Mutating a minibinder against an AbrB/MazE/SpoVT family protein

The target is an AbrB/MazE/SpoVT family DNA-binding domain-containing protein from Microbacterium.

Target sequence: MSGLLVHGPRMIGARRQLSIPRRVLVSAGIEVPGRVRFEVAEGVVCVRRAEEGEEGAQMVSKVGQLVTPPWVMQTLGVGVGGAIYARPRADAVVEVLAGSRLQFELEGAA

Starting binder: DIADAIRRGEVDLADLPENPGMIITIGSRTWRANASVTSDDGNTQDYLLRFRRIDAPPAPTERYIARIRVQ

Backbone model:
């Protein structure tokens, strides 16, 4: 994985399910299946590995599926059907971003 | 077209390998697609994207420059 590439989009399902690509989670040192936890710091929503018994932890499935807590959706300003992007950060954290955080430009090249 | 598919988010650019590429379907066409990261400063990422039809007869490779910036 080159640098801090942004992966997505992934759509939040009707039951608030969200899939982060397995390779993104593994690159951040998160076991799949395994325990993870959402956190917010300085306005940035992240997913990191959770220790056994840690409060707020949830399971991430073998395919990278987890449940998006309502507070995360509120923080990101997205709802069911909303687009989520992920990028690995330093020190075993995956940042979760709403599509509104991205500027995307595309042009044809000769 | 490919540009529209990319803008609609139908292609995850970060999943495209640089070499040898991967085979993807866009519309009714089949392509070999590659992405090369040409710049990455931790906030802005630039890609050179190449899409080559693998139908017969082959069409010319389509090339795009994409920029993604996290605000």
């Amino acid at each position: 994985m080159s640098g801090l590439l942004v992966h997505g989009p992934r759509m939040i399902g009707a039951r608030r399910q969200l899939s982060i690509p397995r390779r993104v989670l593994v690159s951040a040192g998160i076991e799949v299946p395994g325990r993870v936890r959402f956190e917010v710091a300085e306005g940035v929503v992240c997913v990191r590995r959770a220790e056994e018994g840690e409060e707020g932890a949830q399971m991430v499935s073998k395919v990278g599926q987890l449940v998006t807590p309502p507070w995360v959706m509120q923080t990101l300003g997205v709802g069911v059907g909303g687009a989520i992007y992920a990028r690995p950060r330093a020190d075993a954290v995956v940042e979760v971003l709403a599509g509104s955080r991205l500027q995307f430009e595309l042009e044809g090249a000769a | 077209d490919i540009a529209d598919a990319i803008r609609r988010g139908e292609v995850d650019l970060a999943d495209l390998p640089e070499n040898p590429g991967m085979i993807i379907t866009i519309g009714s066409r089949t392509w070999r697609a590659n992405a090369s990261v040409t710049s990455d400063d931790g906030n802005t990422q630039d890609y050179l994207l190449r899409f080559r039809r693998i139908d017969a007869p082959p069409a010319p490779t389509e090339r795009y420059i994409a920029r993604i910036r996290v605000q």

All structures and effects described here come from a structural model and remain unverified predictions.

Q: Binder R7, in the first helix, rests against target L106, while the terminal Q71 pairs its backbone with target R101 and touches Q103. What does R7Q/Q71R do?

A: The mutant is computed to be unfavorable, so the starting binder remains the working design. Both positions keep their contacts, though binder R63 stops leaning on target A109. An arginine beside target R101 might be repelled, but neither mutation is isolated.

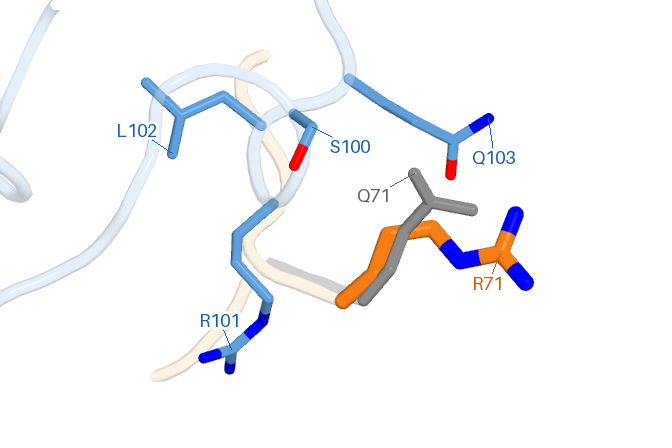
Q71R near target R101 and Q103, with the old side chain gray, the new one orange and target residues blue. Each close-up shows one of several predicted models, with close polar atoms joined by dashes; a bond that most other predictions lack is treated as absent in the text.

Q: In the binder's last strand, I65 pairs its backbone with target E107 and lies against A109. How does I65N fare?

A: The predicted effect is negative. Asparagine keeps the pairing but loses A109, and binder D12 and D15 lose polar links to the target. Isoleucine suits a strand better than asparagine does, which may matter here.

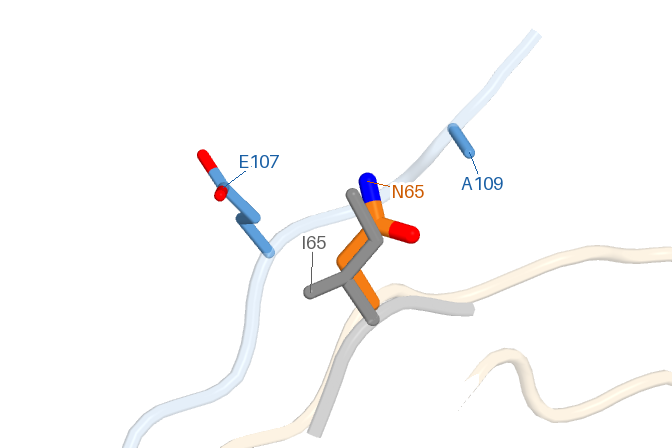
I65N beside target E107 and A109.

Q: Binder R63, in the same strand, meets target A109 through both backbone hydrogen bonding and close contact. What happens with R63V?

A: It is computed to be unfavorable. V63 pairs with target A110 instead, and binder I6 and R7 leave target L106. This rearrangement may cost more than the bonds gained elsewhere repay.

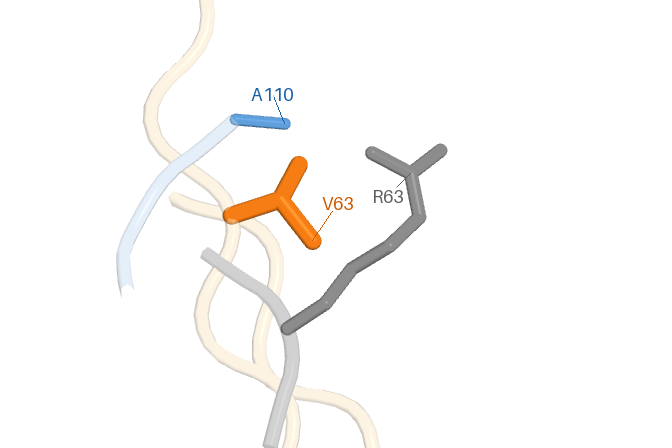
R63V near target A110, with the old binder laid onto the new pose.

Q: Binder loop residue D12 touches target H7 and G8 and hydrogen bonds to the G8 backbone. What about D12S?

A: The effect is predicted to be negative. Serine only grazes target G8, P9 and R10, and binder D15 loses its salt bridge to target R23. Aspartate's carboxylate probably helps anchor this loop.

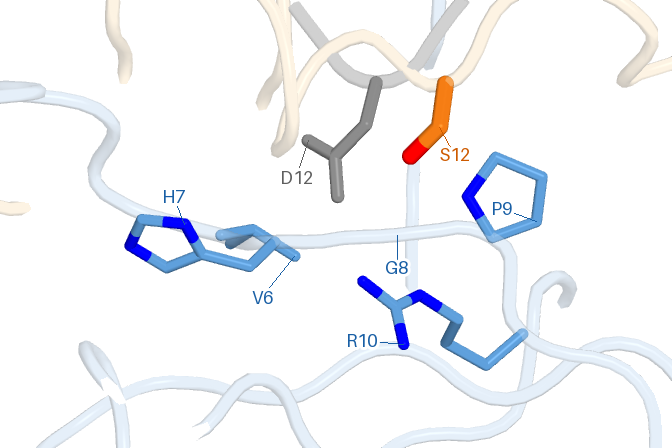
D12S beside target residues V6 to R10.

Q: Binder Q45, in the third strand, touches target L5, and R63 meets target A109. How does Q45I/R63W compare?

A: This mutant is computed to be unfavorable. Both new residues preserve those contacts, yet binder I6, L13 and A66 come away from target F104. Losing that hydrophobic cover could explain the result, whichever mutation causes it.

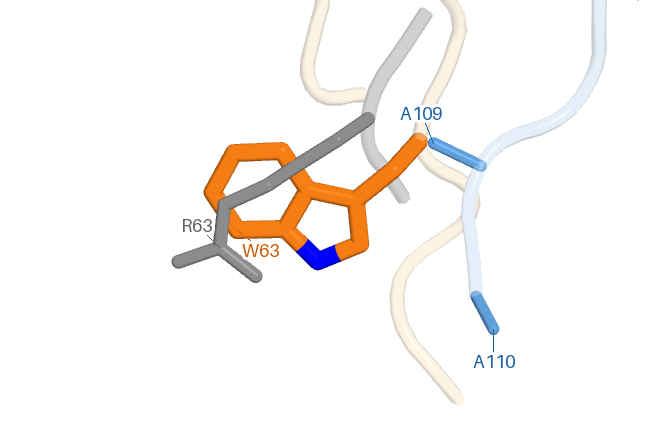
R63W beside target A109 and A110.

Q: Binder D12 holds target H7 and G8, while Y64, in the last strand, lies against target L106 and G108. What does D12L/Y64W bring?

A: Its predicted effect is negative. W64 also reaches target E107, but binder R63 and I65 lose their close contact with target A109. L12 touches only target P9 and cannot make aspartate's hydrogen bond, a plausible cost given D12S.

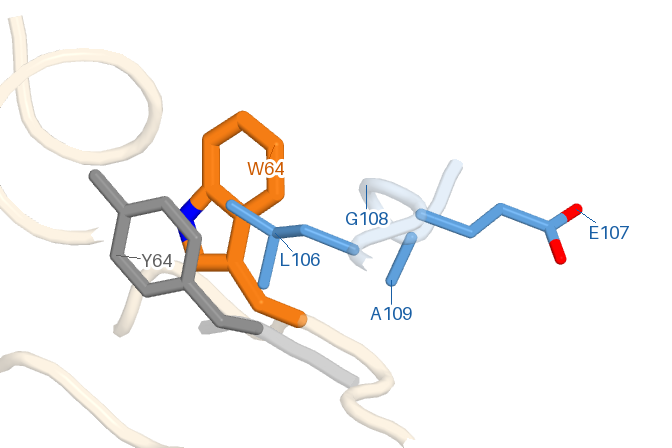
Y64W along target residues L106 to A109.

Q: Binder R7 touches target L106, and L13, in the second helix, touches target F104. How does R7T/L13I turn out?

A: The pair is computed to be unfavorable. I13 still meets F104, but T7 scarcely reaches the target. Both new residues branch close to the backbone, which helices tend to tolerate poorly, so either could contribute.

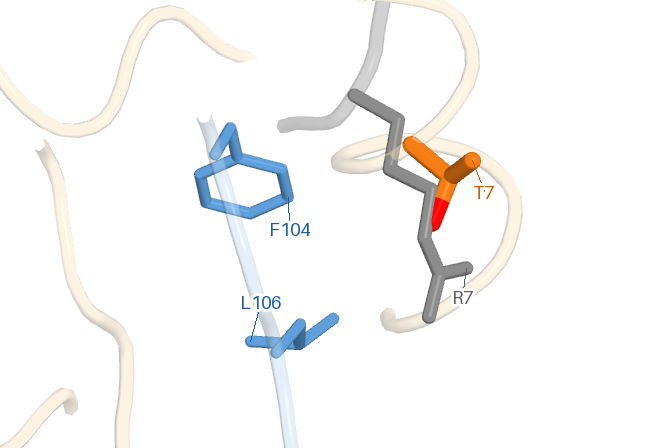
R7T near target F104 and L106.

Q: Neither binder P17, in the second helix, nor N34, in the second strand, steadily touches the target. What does P17V/N34Q do?

A: The predicted effect is positive, and this mutant becomes the working design. V17 settles against target L5, while Q34 makes no steady contact. Binder L13 leaves target F104 for V6, and binder L13 and A14 pair their backbones with target G8 and V6. Valine's hydrophobic contact is a likely contributor, though it is not tested alone.

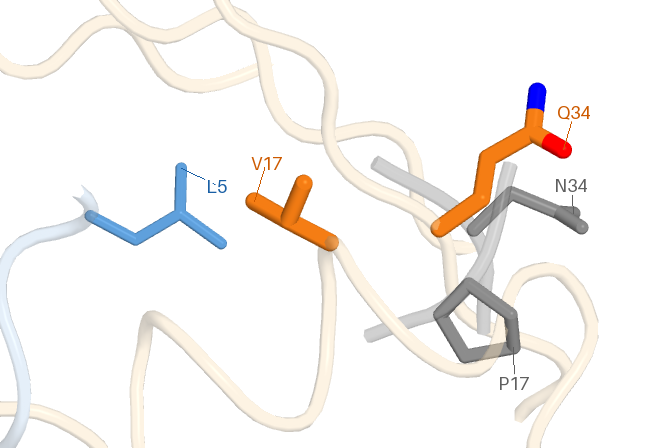
P17V/N34Q with target L5, the old binder laid onto the new pose.

Q: Binder V17 now touches target L5, and I65 has only its backbone pairing with target E107. What follows from V17P/I65N?

A: It is computed to be unfavorable, and the working design stands. The pose shifts, proline loses L5, and binder D12 lets go of target G8, although N65 keeps its pairing. This fits a useful role for valine, but I65N was also detrimental alone.

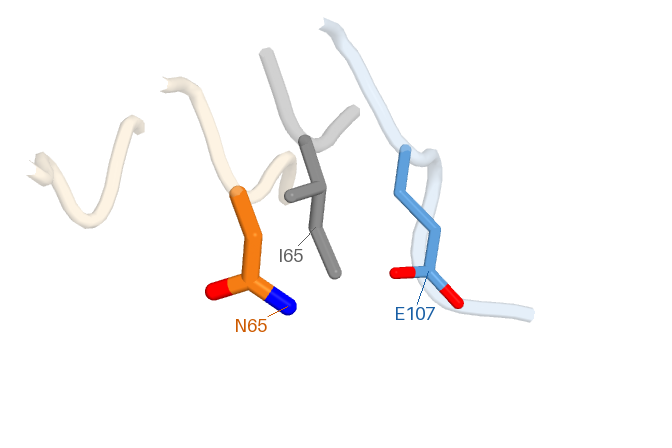
I65N beside target E107.

Q: In the working design, binder R63 pairs its backbone with target A110. How does R63V fare in this setting?

A: The predicted effect is neutral, and the mutation is not kept. Valine makes the same pairing. Unlike in the starting binder, there is no A109 contact to lose, which may explain the different outcome.

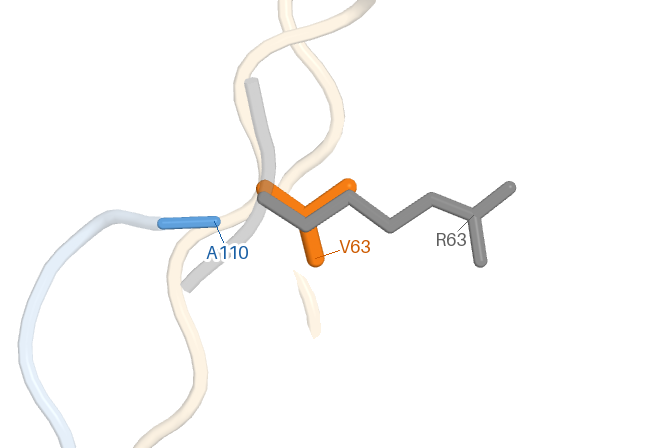
R63V beside target A110.

Q: Binder R63 and I65 pair their backbones with target A110 and E107, respectively. What about R63V/I65Q?

A: The mutant is computed to make little difference and is set aside. Both pairings survive, and Q65 adds a hydrogen bond to E107. An exposed bond like this competes with water, so it may add little.

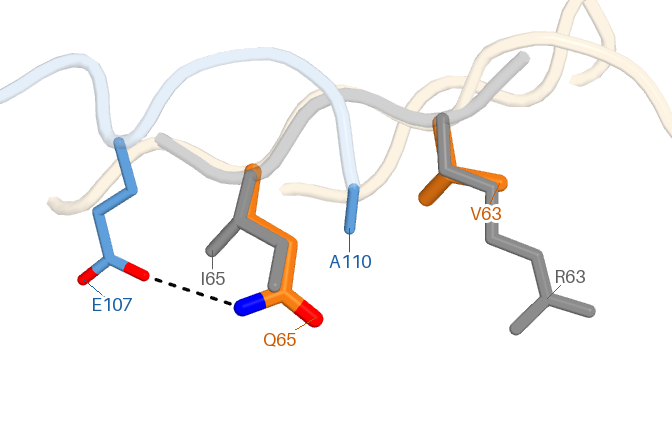
R63V/I65Q beside target E107 and A110.

Q: Binder Y47, in the third strand, touches target V6 and hydrogen bonds to its backbone, while Q71 bonds to target R101. What does Y47F/Q71R change?

A: The computed effect is about neutral, so the working design stays. In a shifted pose, F47 lacks the hydrogen bond but touches target L5 as well as V6, and R71 only brushes the target. Binder Q45 picks up a bond to the V6 backbone, perhaps offsetting the losses.

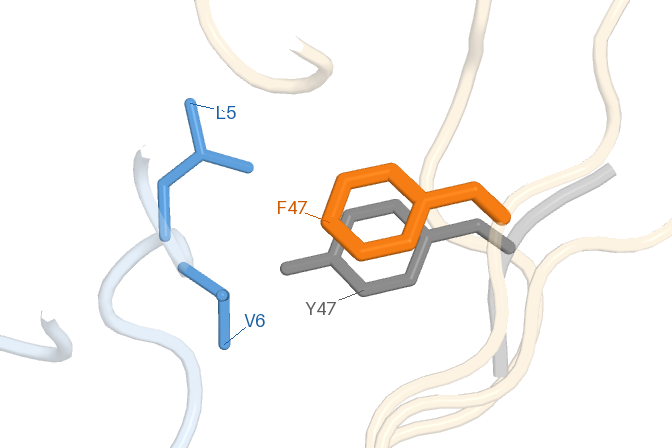
Y47F beside target L5 and V6.

Q: Binder R7 now rests against target F104, and loop residue V11 hardly reaches target G8 and P9. How does R7Q/V11F compare?

A: It is computed to be favorable and becomes the working design. Q7 only skims target M11 and A83, and F11 is as marginal as valine was. The contacts do not explain the gain, and R7Q was earlier part of an unfavorable pair.

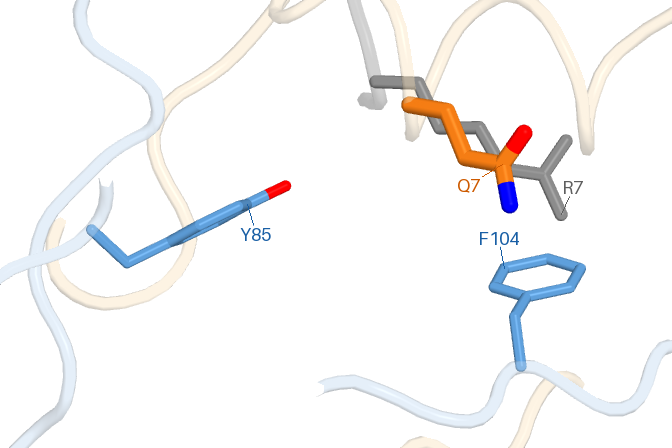
R7Q near target Y85 and F104.

Q: Binder M22, in the first strand, has no steady target contact. What does M22R do?

A: The predicted effect is neutral, and methionine stays. Arginine finds no steady partner either, which probably accounts for the result, although binder D15 and Q71 lose links to target R23 and R101.

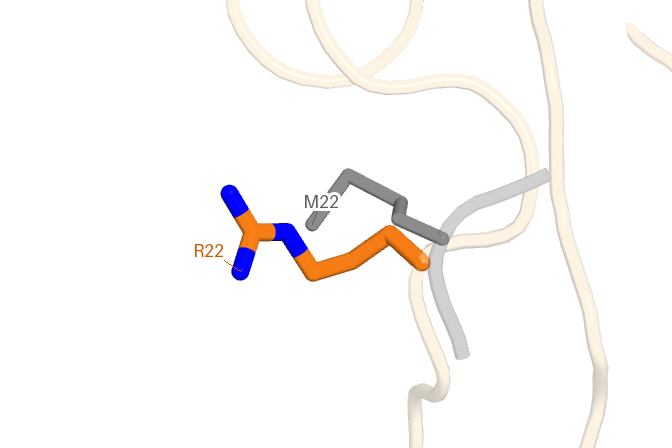
M22R, with no target residue close enough to be drawn.

Q: Binder L13 touches target V6 and pairs its backbone with target G8. What happens with L13Y?

A: The effect is predicted to be positive, and the mutation joins the working design. Tyrosine gives up both contacts and only grazes target F104. However, binder I6 and Q7 move against target L106, and the backbone of binder G9 bonds to target Y85. The benefit may therefore be indirect, through a reseating of the first helix.

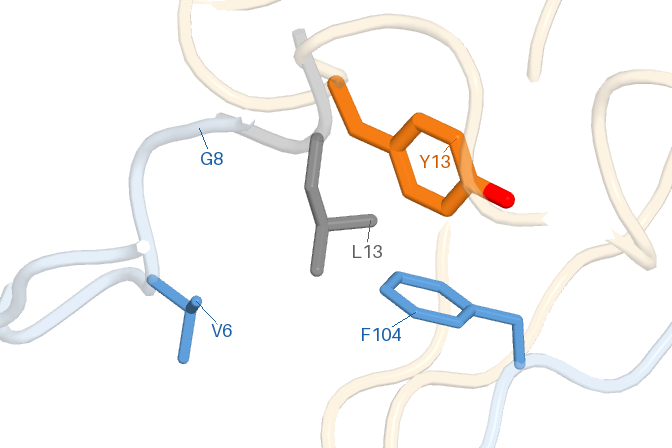
L13Y near target V6, G8 and F104.

Q: In the last strand, binder R67 pairs its backbone with target E105 and lies against both E105 and E107. How does R67K fare?

A: It is computed to be strongly unfavorable and is dropped. Lysine keeps the pairing and forms a salt bridge with E107, but no longer lies along the glutamates. The binder's contacts with target L106 and Y85 also vanish. Arginine's broad, flat end group apparently supplies something that charge alone does not.

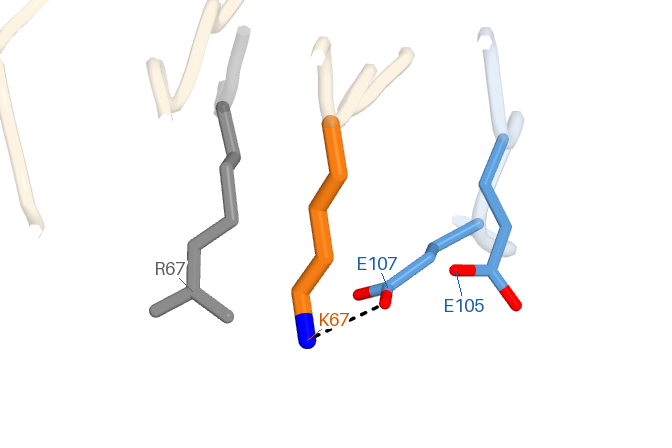
R67K beside target E105 and E107.

Q: Binder A3, in the first helix, just reaches target L106, while Q45 touches target L5 and bonds to the L4 backbone. What does A3D/Q45N do?

A: The predicted effect is strongly negative, so neither is kept. D3 sits against L106, and binder I6 loses that contact. The shorter N45 gives up L4 and L5 and bonds to the target V6 backbone. Either a charge against leucine or the loss of glutamine's reach could be responsible.

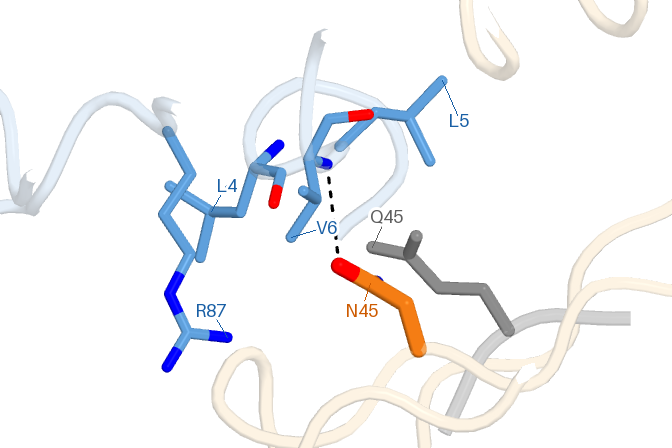
Q45N near target L4, L5, V6 and R87.

The best design carries R7Q/V11F/L13Y/P17V/N34Q. It is computed to be far more favorable than the starting binder, with a confidently predicted interface.

Final binder: DIADAIQRGEFDYADLVENPGMIITIGSRTWRAQASVTSDDGNTQDYLLRFRRIDAPPAPTERYIARIRVQ

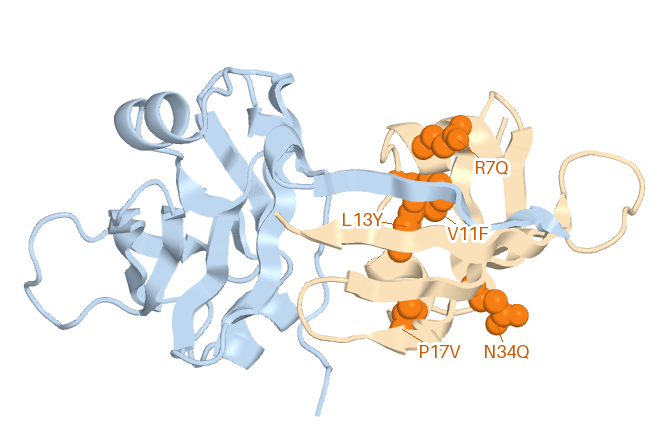
The final complex, with the target pale blue, the binder pale orange and side chains that differ from the start as orange spheres.

The predictions favor a binder whose residues 63 to 71 run along target R101 to A110, pairing backbone to backbone. Arginine is preferred at binder 67, across target E105 and E107. Hydrophobic side chains line this stretch, with binder I6 and Y64 on target L106, I68 on F104 and V70 on L102. Binder 63 and 65 tolerate valine and glutamine where they mainly contribute backbone bonds.

A second patch surrounds target L5 with binder A14, V17, V37, Q45 and Y47. Here the predictions lean toward valine at 17 and glutamine at 45, though both were changed only in pairs. Nearby, acidic side chains complement the target's arginines, with binder D12 and D15 meeting R10, and E18 meeting R23. Tyrosine is favored at binder 13 despite little direct contact.

The predictions argue against lysine at binder 67, asparagine at 65 and losing aspartate at 12. Less certainly, they also discourage proline at 17, a shorter side chain at 45 and an acidic group against target L106.